Design review of a minibinder against an Actinomycetes DUF3037 protein

A proline near the N-terminus of the target, a DUF3037 domain-containing protein from Actinomycetes, lay at the centre of a binding site made largely of strands. Its ring offered a small nonpolar surface to an 89-residue helical minibinder. The structures and binding effects described here are plausible, but all were computed and none was measured.

Target sequence: MTRLPYQYVVLRCVPRAEREEFVNVGIVLRSQAADHLEAAFAVDAARVRALAPDLDLDELDAALQTVCDVASGREGGGLPRLGDDGRRFGWLSAPRSTVVRPGPVHSGLTDDPAAEVQRLLDRLVR

Starting binder: SRRERYRELVAALERMAEYLLRDPNLSPEGRARLEFQLEFARALKETETQNANFVKESFRQIARFFPEDDPELRRLAAEYERLFREAFQ

Predicted structure:
Amino acid sequence: MTRLPYQYVVLRCVPRAEREEFVNVGIVLRSQAADHLEAAFAVDAARVRALAPDLDLDELDAALQTVCDVASGREGGGLPRLGDDGRRFGWLSAPRSTVVRPGPVHSGLTDDPAAEVQRLLDRLVR
Amino acid sequence: SRRERYRELVAALERMAEYLLRDPNLSPEGRARLEFQLEFARALKETETQNANFVKESFRQIARFFPEDDPELRRLAAEYERLFREAFQ
């Protein structure tokens, strides 16, 4: 059984970009061959507050909800109309100046994209 | 065909990685990274994953191992570049 290629980004909470500090808060993964796009999050409030005591956690939650909505294919109401999961991953992985920003795009191989999301979350975020 | 051009492009990635793997002085980590790129190229072909970004990323990872001056590797890289243009033009 041939393993499936995938791409992913780690999502970062970046309270003050000029300081070049961040906390990893999530994963977005796309496997074109499996037609799989998924976002998953693990926010450690203590870690975020240690980095940014004044950060509005409701604002962080709203930014993460936008990621979730786009990854699930939701459109309208201020969300981009992207049409397919390749474009959705492109948007989710593009540099932005919001409090939640993607890191670099990475590639890998997996037998199970859903399990891989959880593995990456455990290794890189939690 | 587009499928055939893509498979030739992916084969060009394999040729570069295979060439680099002939170096007996590669670290165990370096060897493992290049061997992964061979597995990755095979997966792109077998799943017919026609995606320029996967190919570009694989090339970037392989290119980290390029020596300062190697005429054969320059030739292989030039062939890769030509095939990339043909596949995605």
């Amino acid at each position: 059984m041939t393993r499936l290629p995938y791409q992913y980004v780690v999502l970062r909470c970046v309270p003050r970009a000029e300081r070049e500090e961040f906390v990893n808060v999530g994963i977005v993964l796309r496997s074109q061959a499996a037609d799989h796009l998924e976002a998953a999050f693990a926010v450690d409030a203590a870690r975020v507050r240690a980095l940014a005591p004044d950060l509005d956690l409701d604002e962080l939650d709203a930014a993460l909800q936008t990621v979730c909505d786009v990854a699930s294919g939701r459109e309208g109401g201020g969300l981009p109309r992207l049409g397919d999961d390749g474009r959705r991953f492109g948007w989710l992985s593009a540099p932005r100046s919001t409090v939640v920003r993607p890191g670099p795009v990475h590639s890998g191989l997996t037998d199970d994209p859903a399990a891989e999301v959880q593995r990456l979350l455990d290794r890189l975020v939690r | 065909s587009r499928r055939e051009r893509y498979r030739e492009l992916v084969a060009a990635l394999e040729r570069m990685a295979e060439y680099l793997l002939r170096d007996p002085n590669l670290s165990p980590e370096g060897r493992a990274r290049l061997e992964f790129q061979l597995e990755f190229a095979r997966a792109l072909k077998e799943t017919e994953t026609q995606n320029a970004n996967f190919v570009k990323e694989s090339f970037r990872q392989i290119a980290r191992f390029f020596p300062e001056d190697d005429p054969e590797l320059r030739r292989l890289a030039a062939e890769y570049e030509r095939l990339f243009r043909e596949a995605f033009q």

In the starting model, binder residues F40, A43 and L44 of helix 2 and F54 of helix 3 surrounded that proline, target P5. Binder F36 and F40 covered target G108 and L109, while binder E39 formed a salt bridge with target R3. The loop between the two helices met target Q32. Each step below made substitutions in the running best binder.

1. F to S at position 40 and F to Y at position 54 sharply decreased predicted affinity. The two phenylalanines had shared target P5 and S107, with F54 also reaching target Y6 and Q7. The variant could not be placed reliably. Serine removed most of a large nonpolar side chain, whereas tyrosine only added a hydroxyl, so position 40 was the likelier cause. The starting design remained the running best.

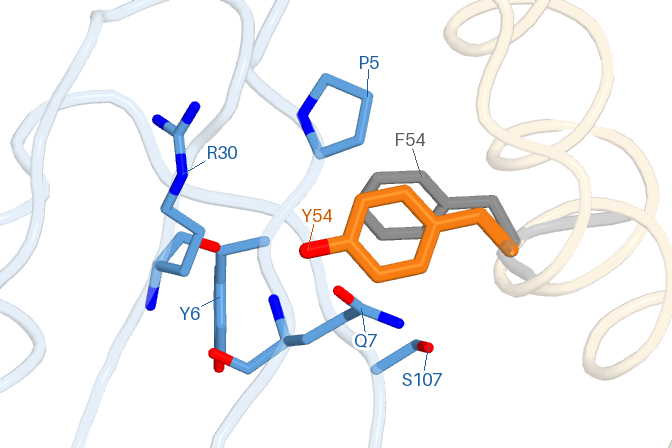
F to Y at position 54, overlaid on the earlier pose near target P5, Y6 and Q7, with the old side chain gray, the new one orange and target residues blue. Only one of the repeated predictions is pictured each time, with dashes for its possible hydrogen bonds; the text goes by what most predictions agree on, which may be fewer bonds.

2. A to Q at position 43 and E to W at position 46, both in helix 2, were expected to hurt badly and were dropped. The small A43 had fitted against target P5, and E46 had hydrogen-bonded to target T2. No dependable pose emerged. Glutamine may have crowded the proline, and tryptophan may have been a poor replacement for a hydrogen-bond acceptor.

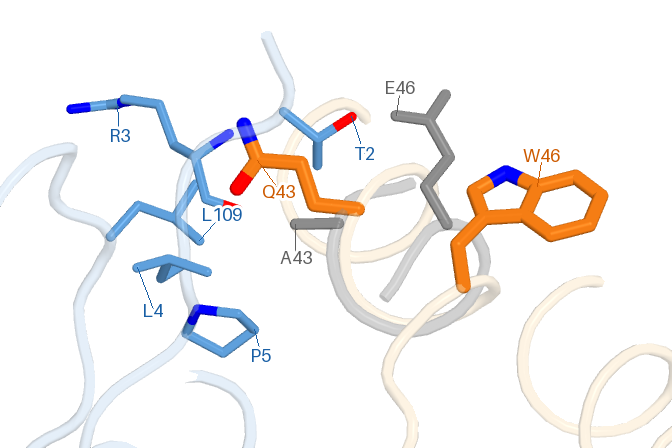
A to Q at position 43 and E to W at position 46, overlaid on the earlier pose near target T2, R3 and P5.

3. F to Y at position 40 and N to D at position 51 increased predicted affinity, and the variant became the running best. Y40 kept the ring's contacts with target P5 and S107 through L109 and added a hydrogen bond to the backbone of target Y6. In the binder loop, N51 had hydrogen-bonded to target Q32; D51 made a backbone hydrogen bond there and a salt bridge with target R30. Binder N53 also gained a backbone hydrogen bond to target Q7, and binder F54 reached target Q32. Both new side chains found polar partners, so either could have supplied the gain.

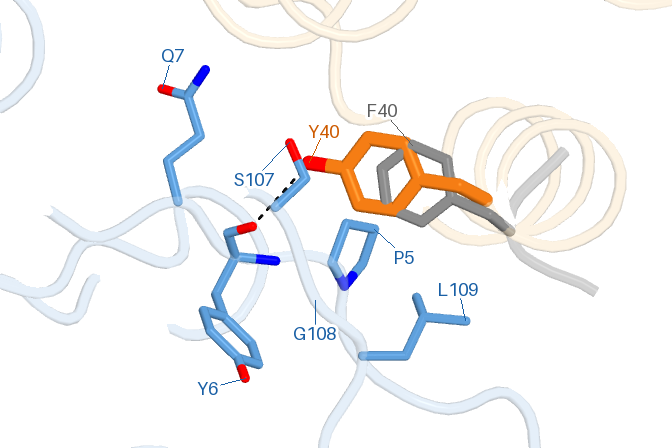
F to Y at position 40, with target P5, Y6, S107, G108 and L109.

4. With D to T at position 51 and F to L at position 54, the design was far less likely to bind, by the model, and was set aside. Its placement was uncertain. Neutral threonine could not reproduce the salt bridge with target R30, and leucine probably covered less of the surface that F54 had spanned, from target P5 to R30 and Q32.

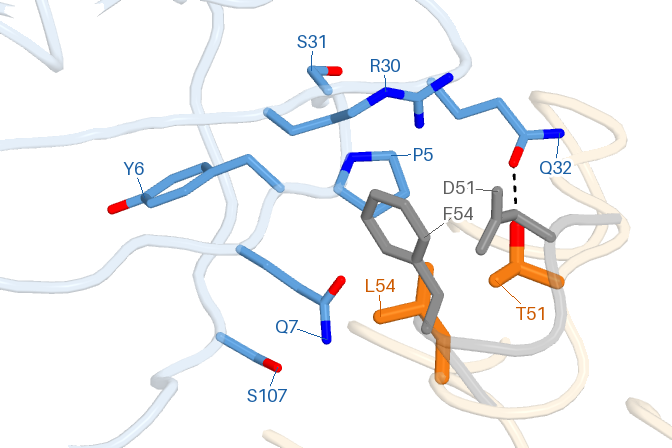
F to L at position 54 and D to T at position 51, with target P5, Q7, R30 and Q32.

5. L to D at position 44 and D to H at position 51 brought a large decrease in predicted affinity, and neither was kept. There was no trustworthy complex to inspect. Aspartate would have put a charge where leucine had touched the nonpolar target P5, while histidine removed the negative charge facing target R30. Either change could have been costly.

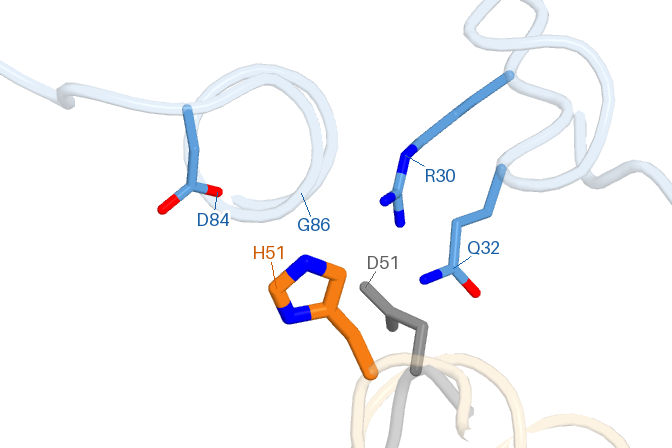
D to H at position 51, overlaid on the earlier pose near target R30, Q32 and G86.

6. F to Y at position 36 and E to G at position 46 were expected to hurt greatly, leaving the running best unchanged. F36 had rested on target G108 and L109, and E46 had bonded to target T2; the new contacts could not be assigned with confidence. Glycine removed the bonding side chain and may have loosened helix 2. The tyrosine's own effect was not separable.

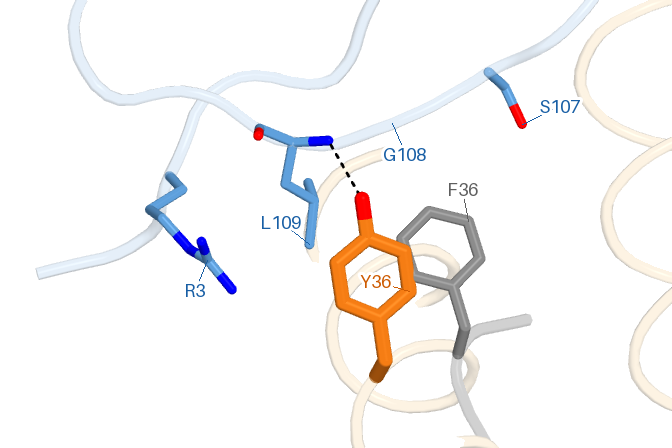
F to Y at position 36, with target R3, S107, G108 and L109.

7. N to S at position 53 and F to Y at position 54, both in helix 3, left predicted affinity about level and were not adopted. S53 retained the backbone hydrogen bond to target Q7 and added a side-chain bond. Y54 stayed against target P5, Y6, Q7 and Q32 and bonded to the backbone of target R30 and Q32, but binder Y40 lost its bond to target Y6. Gains and losses may have cancelled. The tolerance of Y54 here also pointed to the serine as the trouble in step 1.

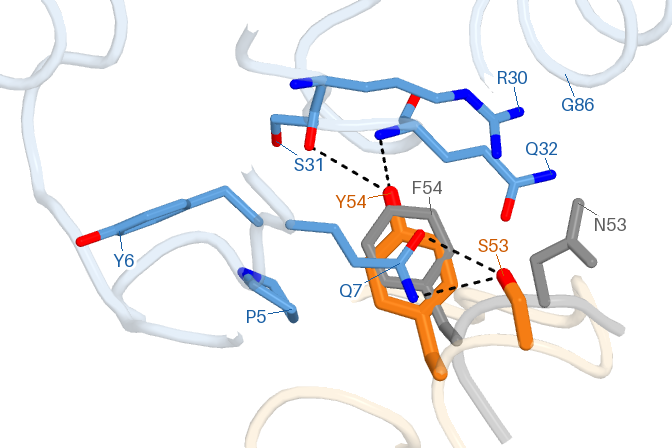
F to Y at position 54 and N to S at position 53, with target Y6, Q7, R30 and Q32.

8. After D to H at position 51 and E to T at position 57, predicted affinity decreased steeply, and the pair was discarded. H51 only grazed target Q32 and G86, without the former salt bridge to target R30. In helix 3, T57 exchanged the glutamate's contact with target V105 for a hydrogen bond to target Q7. The lost loop contacts plausibly outweighed that bond.

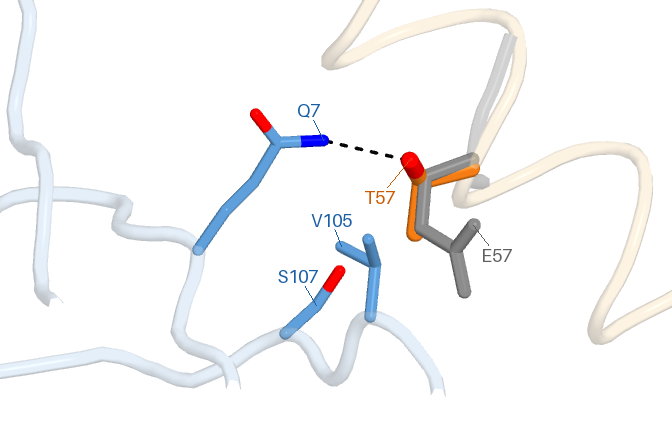
E to T at position 57, with target Q7, V105 and S107.

9. E to K at position 46 and D to N at position 51 made binding less likely, by the model, so the running best stood. K46 still touched target T2 but no longer hydrogen-bonded to it. N51 bonded to target Q32 but lacked the salt bridge with target R30, and binder F54 lost contact with Q32. Asparagine is close to aspartate in shape, which suggested that the charge mattered, although the lysine may have shared the cost.

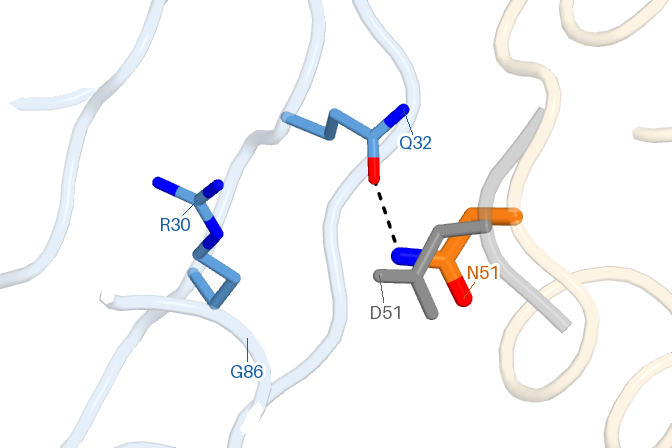
D to N at position 51, with target R30, Q32 and G86.

10. F to I at position 36 and Y to K at position 40 were expected to hurt severely and went no further. Both aromatic rings over target G108 and L109 were gone, and the model settled on no reliable arrangement. A branched isoleucine and a flexible, charged lysine probably matched this surface poorly, since glycine leaves a strand's backbone open to a flat ring.

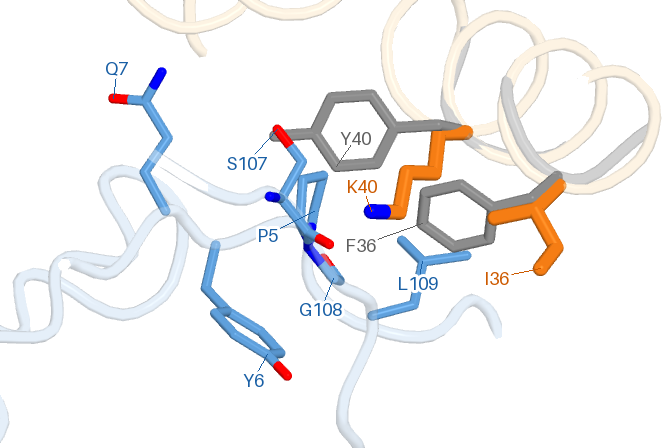
Y to K at position 40 and F to I at position 36, overlaid on the earlier pose near target P5, G108 and L109.

11. Y to W at position 40 and F to L at position 54 greatly decreased predicted affinity and were rejected. The binding geometry was unresolved. Tryptophan was still aromatic, but it was bulkier and lacked the hydroxyl that could reach the backbone of target Y6. Because L54 had also featured in the loss at step 4, tryptophan could not be blamed alone.

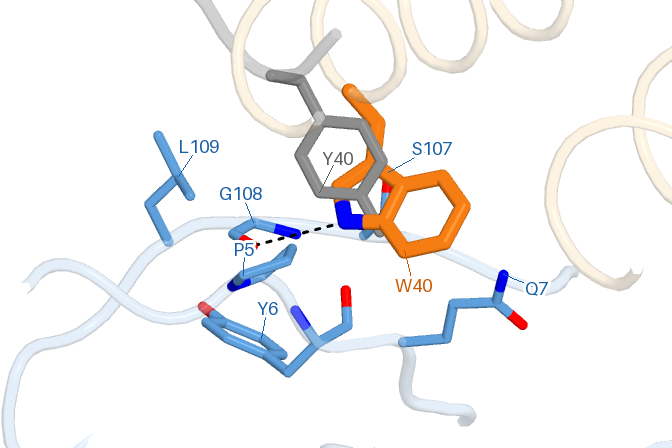
Y to W at position 40, with target P5, Y6, G108 and L109.

12. N to S at position 53 and E to N at position 57 were expected to help, and both entered the running best. S53 made a side-chain hydrogen bond to target Q7 in place of the backbone one. E57 had lain against target V105, whereas N57 only brushed target Q7, V105 and S107. These small contact changes did not fully explain the gain. S53 had brought no net benefit alongside Y54 in step 7, so its share remained unclear.

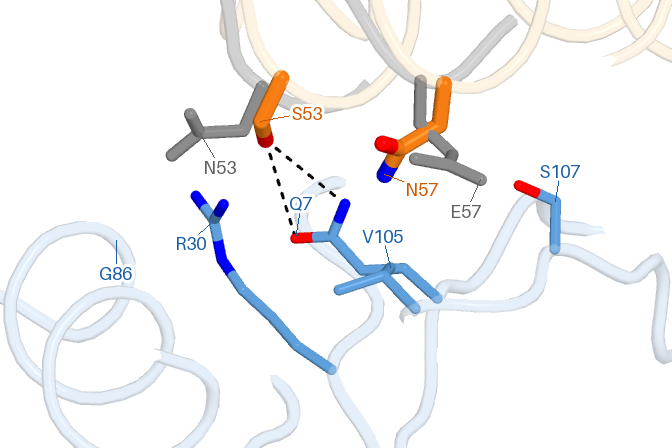
E to N at position 57 and N to S at position 53, with target Q7, V105 and S107.

13. T to Y at position 47 and S to N at position 53 made the design much less likely to bind, by the model, and were not retained. At the end of helix 2, T47 had touched target P5 and A33. Y47 extended over target T2, R3 and L4 as well and bonded to the T2 backbone. However, binder F54 lost target P5, binder Q50 lost its backbone bond to target Q32, and N53 reverted to a backbone bond with target Q7. The larger ring may have displaced more useful contacts.

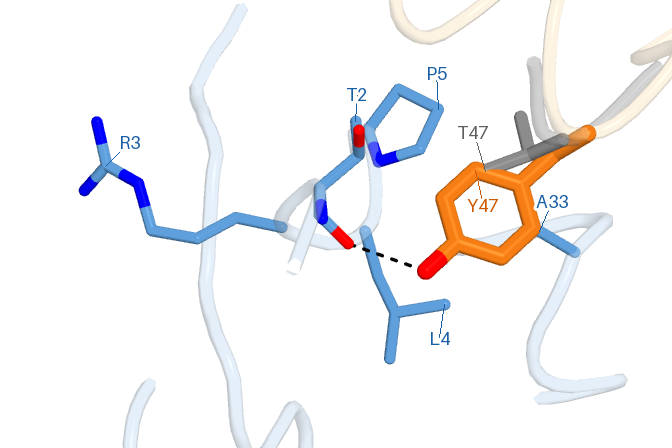
T to Y at position 47, with target T2, R3, L4, P5 and A33.

14. With F to A at position 36 and Y to F at position 40, predicted affinity decreased, and the running best held. A36 made no lasting contact where the ring had covered target G108 and L109. F40 preserved the packing but lost the hydrogen bond to target Y6. Binder A43 gained contact with target L109, while binder E46 left target T2. The missing ring and the missing hydroxyl were both plausible causes.

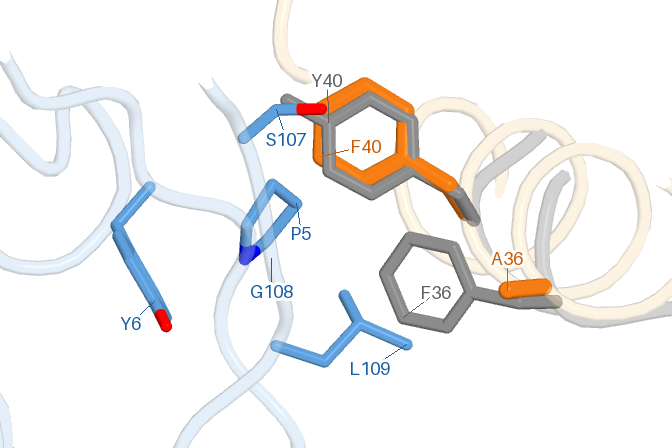
Y to F at position 40 and F to A at position 36, with target P5, Y6, G108 and L109.

15. Y to K at position 40 and E to S at position 46 were expected to hurt heavily and were abandoned. The binder took a different pose, in which K40 formed a salt bridge with target D61 instead of covering target P5 and S107 through L109. S46 had no stable partner to replace target T2. As in step 10, lysine seemed unable to do the ring's work.

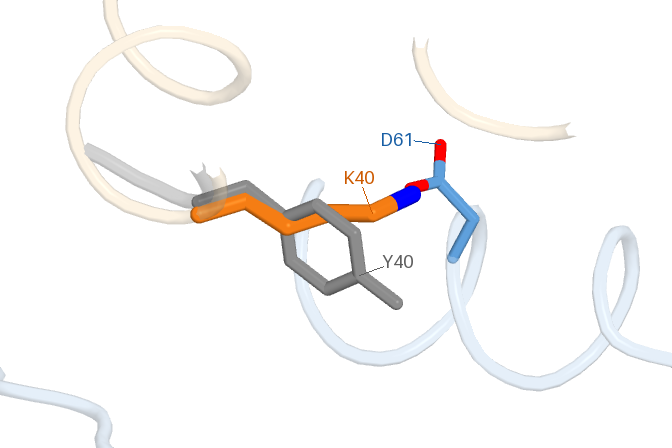
Y to K at position 40, with target D61 and the old binder overlaid on the new pose.

16. K to F at position 45 and Q to E at position 61 made binding more likely, by the model, and were carried forward. Position 45 in helix 2 had no persistent target contact before or after. In helix 3, E61 just reached target V105, which the glutamine had not steadily touched, and binder T47 lost contact with target A33. The contacts did not account for the improvement.

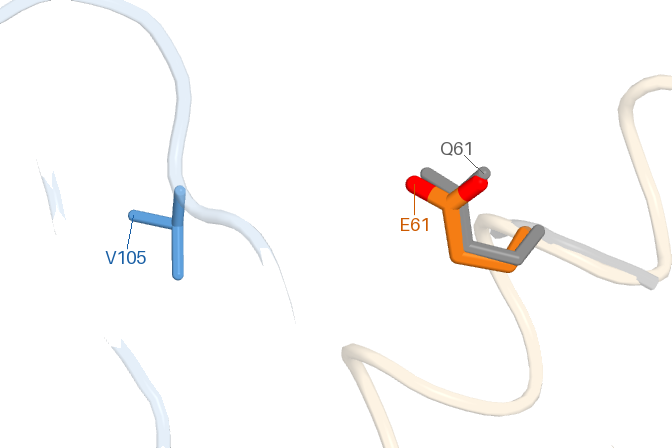
Q to E at position 61, with target V105.

17. A to G at position 11 and T to Y at position 47 decreased predicted affinity, and neither was taken up. Position 11 stayed off the interface, although glycine could have destabilized helix 1. Where T47 had touched only target P5, Y47 again covered target T2 through P5 and A33 and bonded to the T2 backbone. Binder F54 again lost target P5, supporting the inference that a large residue here disturbed the central packing.

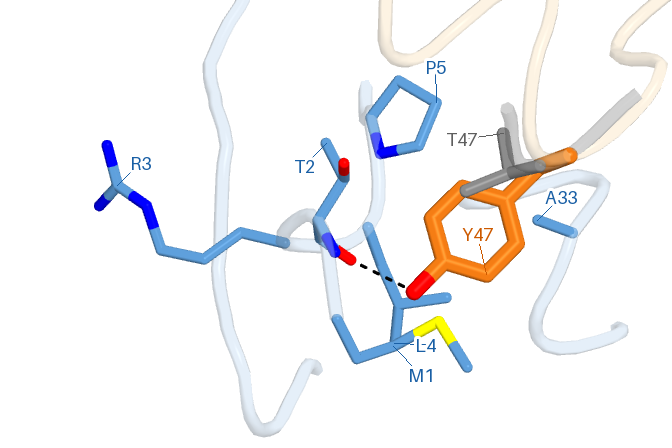
T to Y at position 47, with target M1 through P5 and A33.

The best design overall came from step 16, and its predicted affinity was far higher than that of the start, with a confidently modelled interface. It carried Y40 and D51 from step 3, S53 and N57 from step 12, and F45 and E61 from step 16.

Final binder: SRRERYRELVAALERMAEYLLRDPNLSPEGRARLEFQLEYARALFETETQDASFVKNSFREIARFFPEDDPELRRLAAEYERLFREAFQ

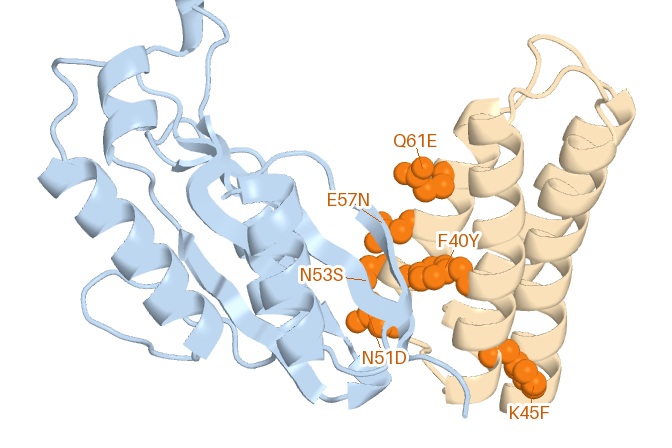
The whole final complex, with the target pale blue, the binder pale orange and side chains that differ from the start shown as orange spheres.

The predictions favored aromatic packing around target P5 and along target S107 through L109, bordered by polar contacts. On the binder, that meant phenylalanine at 36, tyrosine at 40 to cover the patch and bond to the target Y6 backbone, and phenylalanine at 54, where tyrosine also seemed tolerable. A small A43, a nonpolar L44 and a compact T47 completed the enclosure of the proline. Around it, the favored design paired binder D51 with target R30, binder S53 with target Q7, binder E46 with target T2 and the unvaried binder E39 with target R3, while the loop backbone held target Q32.

Because substitutions came in pairs, preferences at single positions remained inferences, and the roles of binder F45, N57 and E61 were unexplained. The predictions favored designs that avoided losing the rings at 36, 40 or 54, giving up the acids at 46 or 51, placing a charge at 40 or 44, or adding bulk at 43 or 47 beside the target's proline.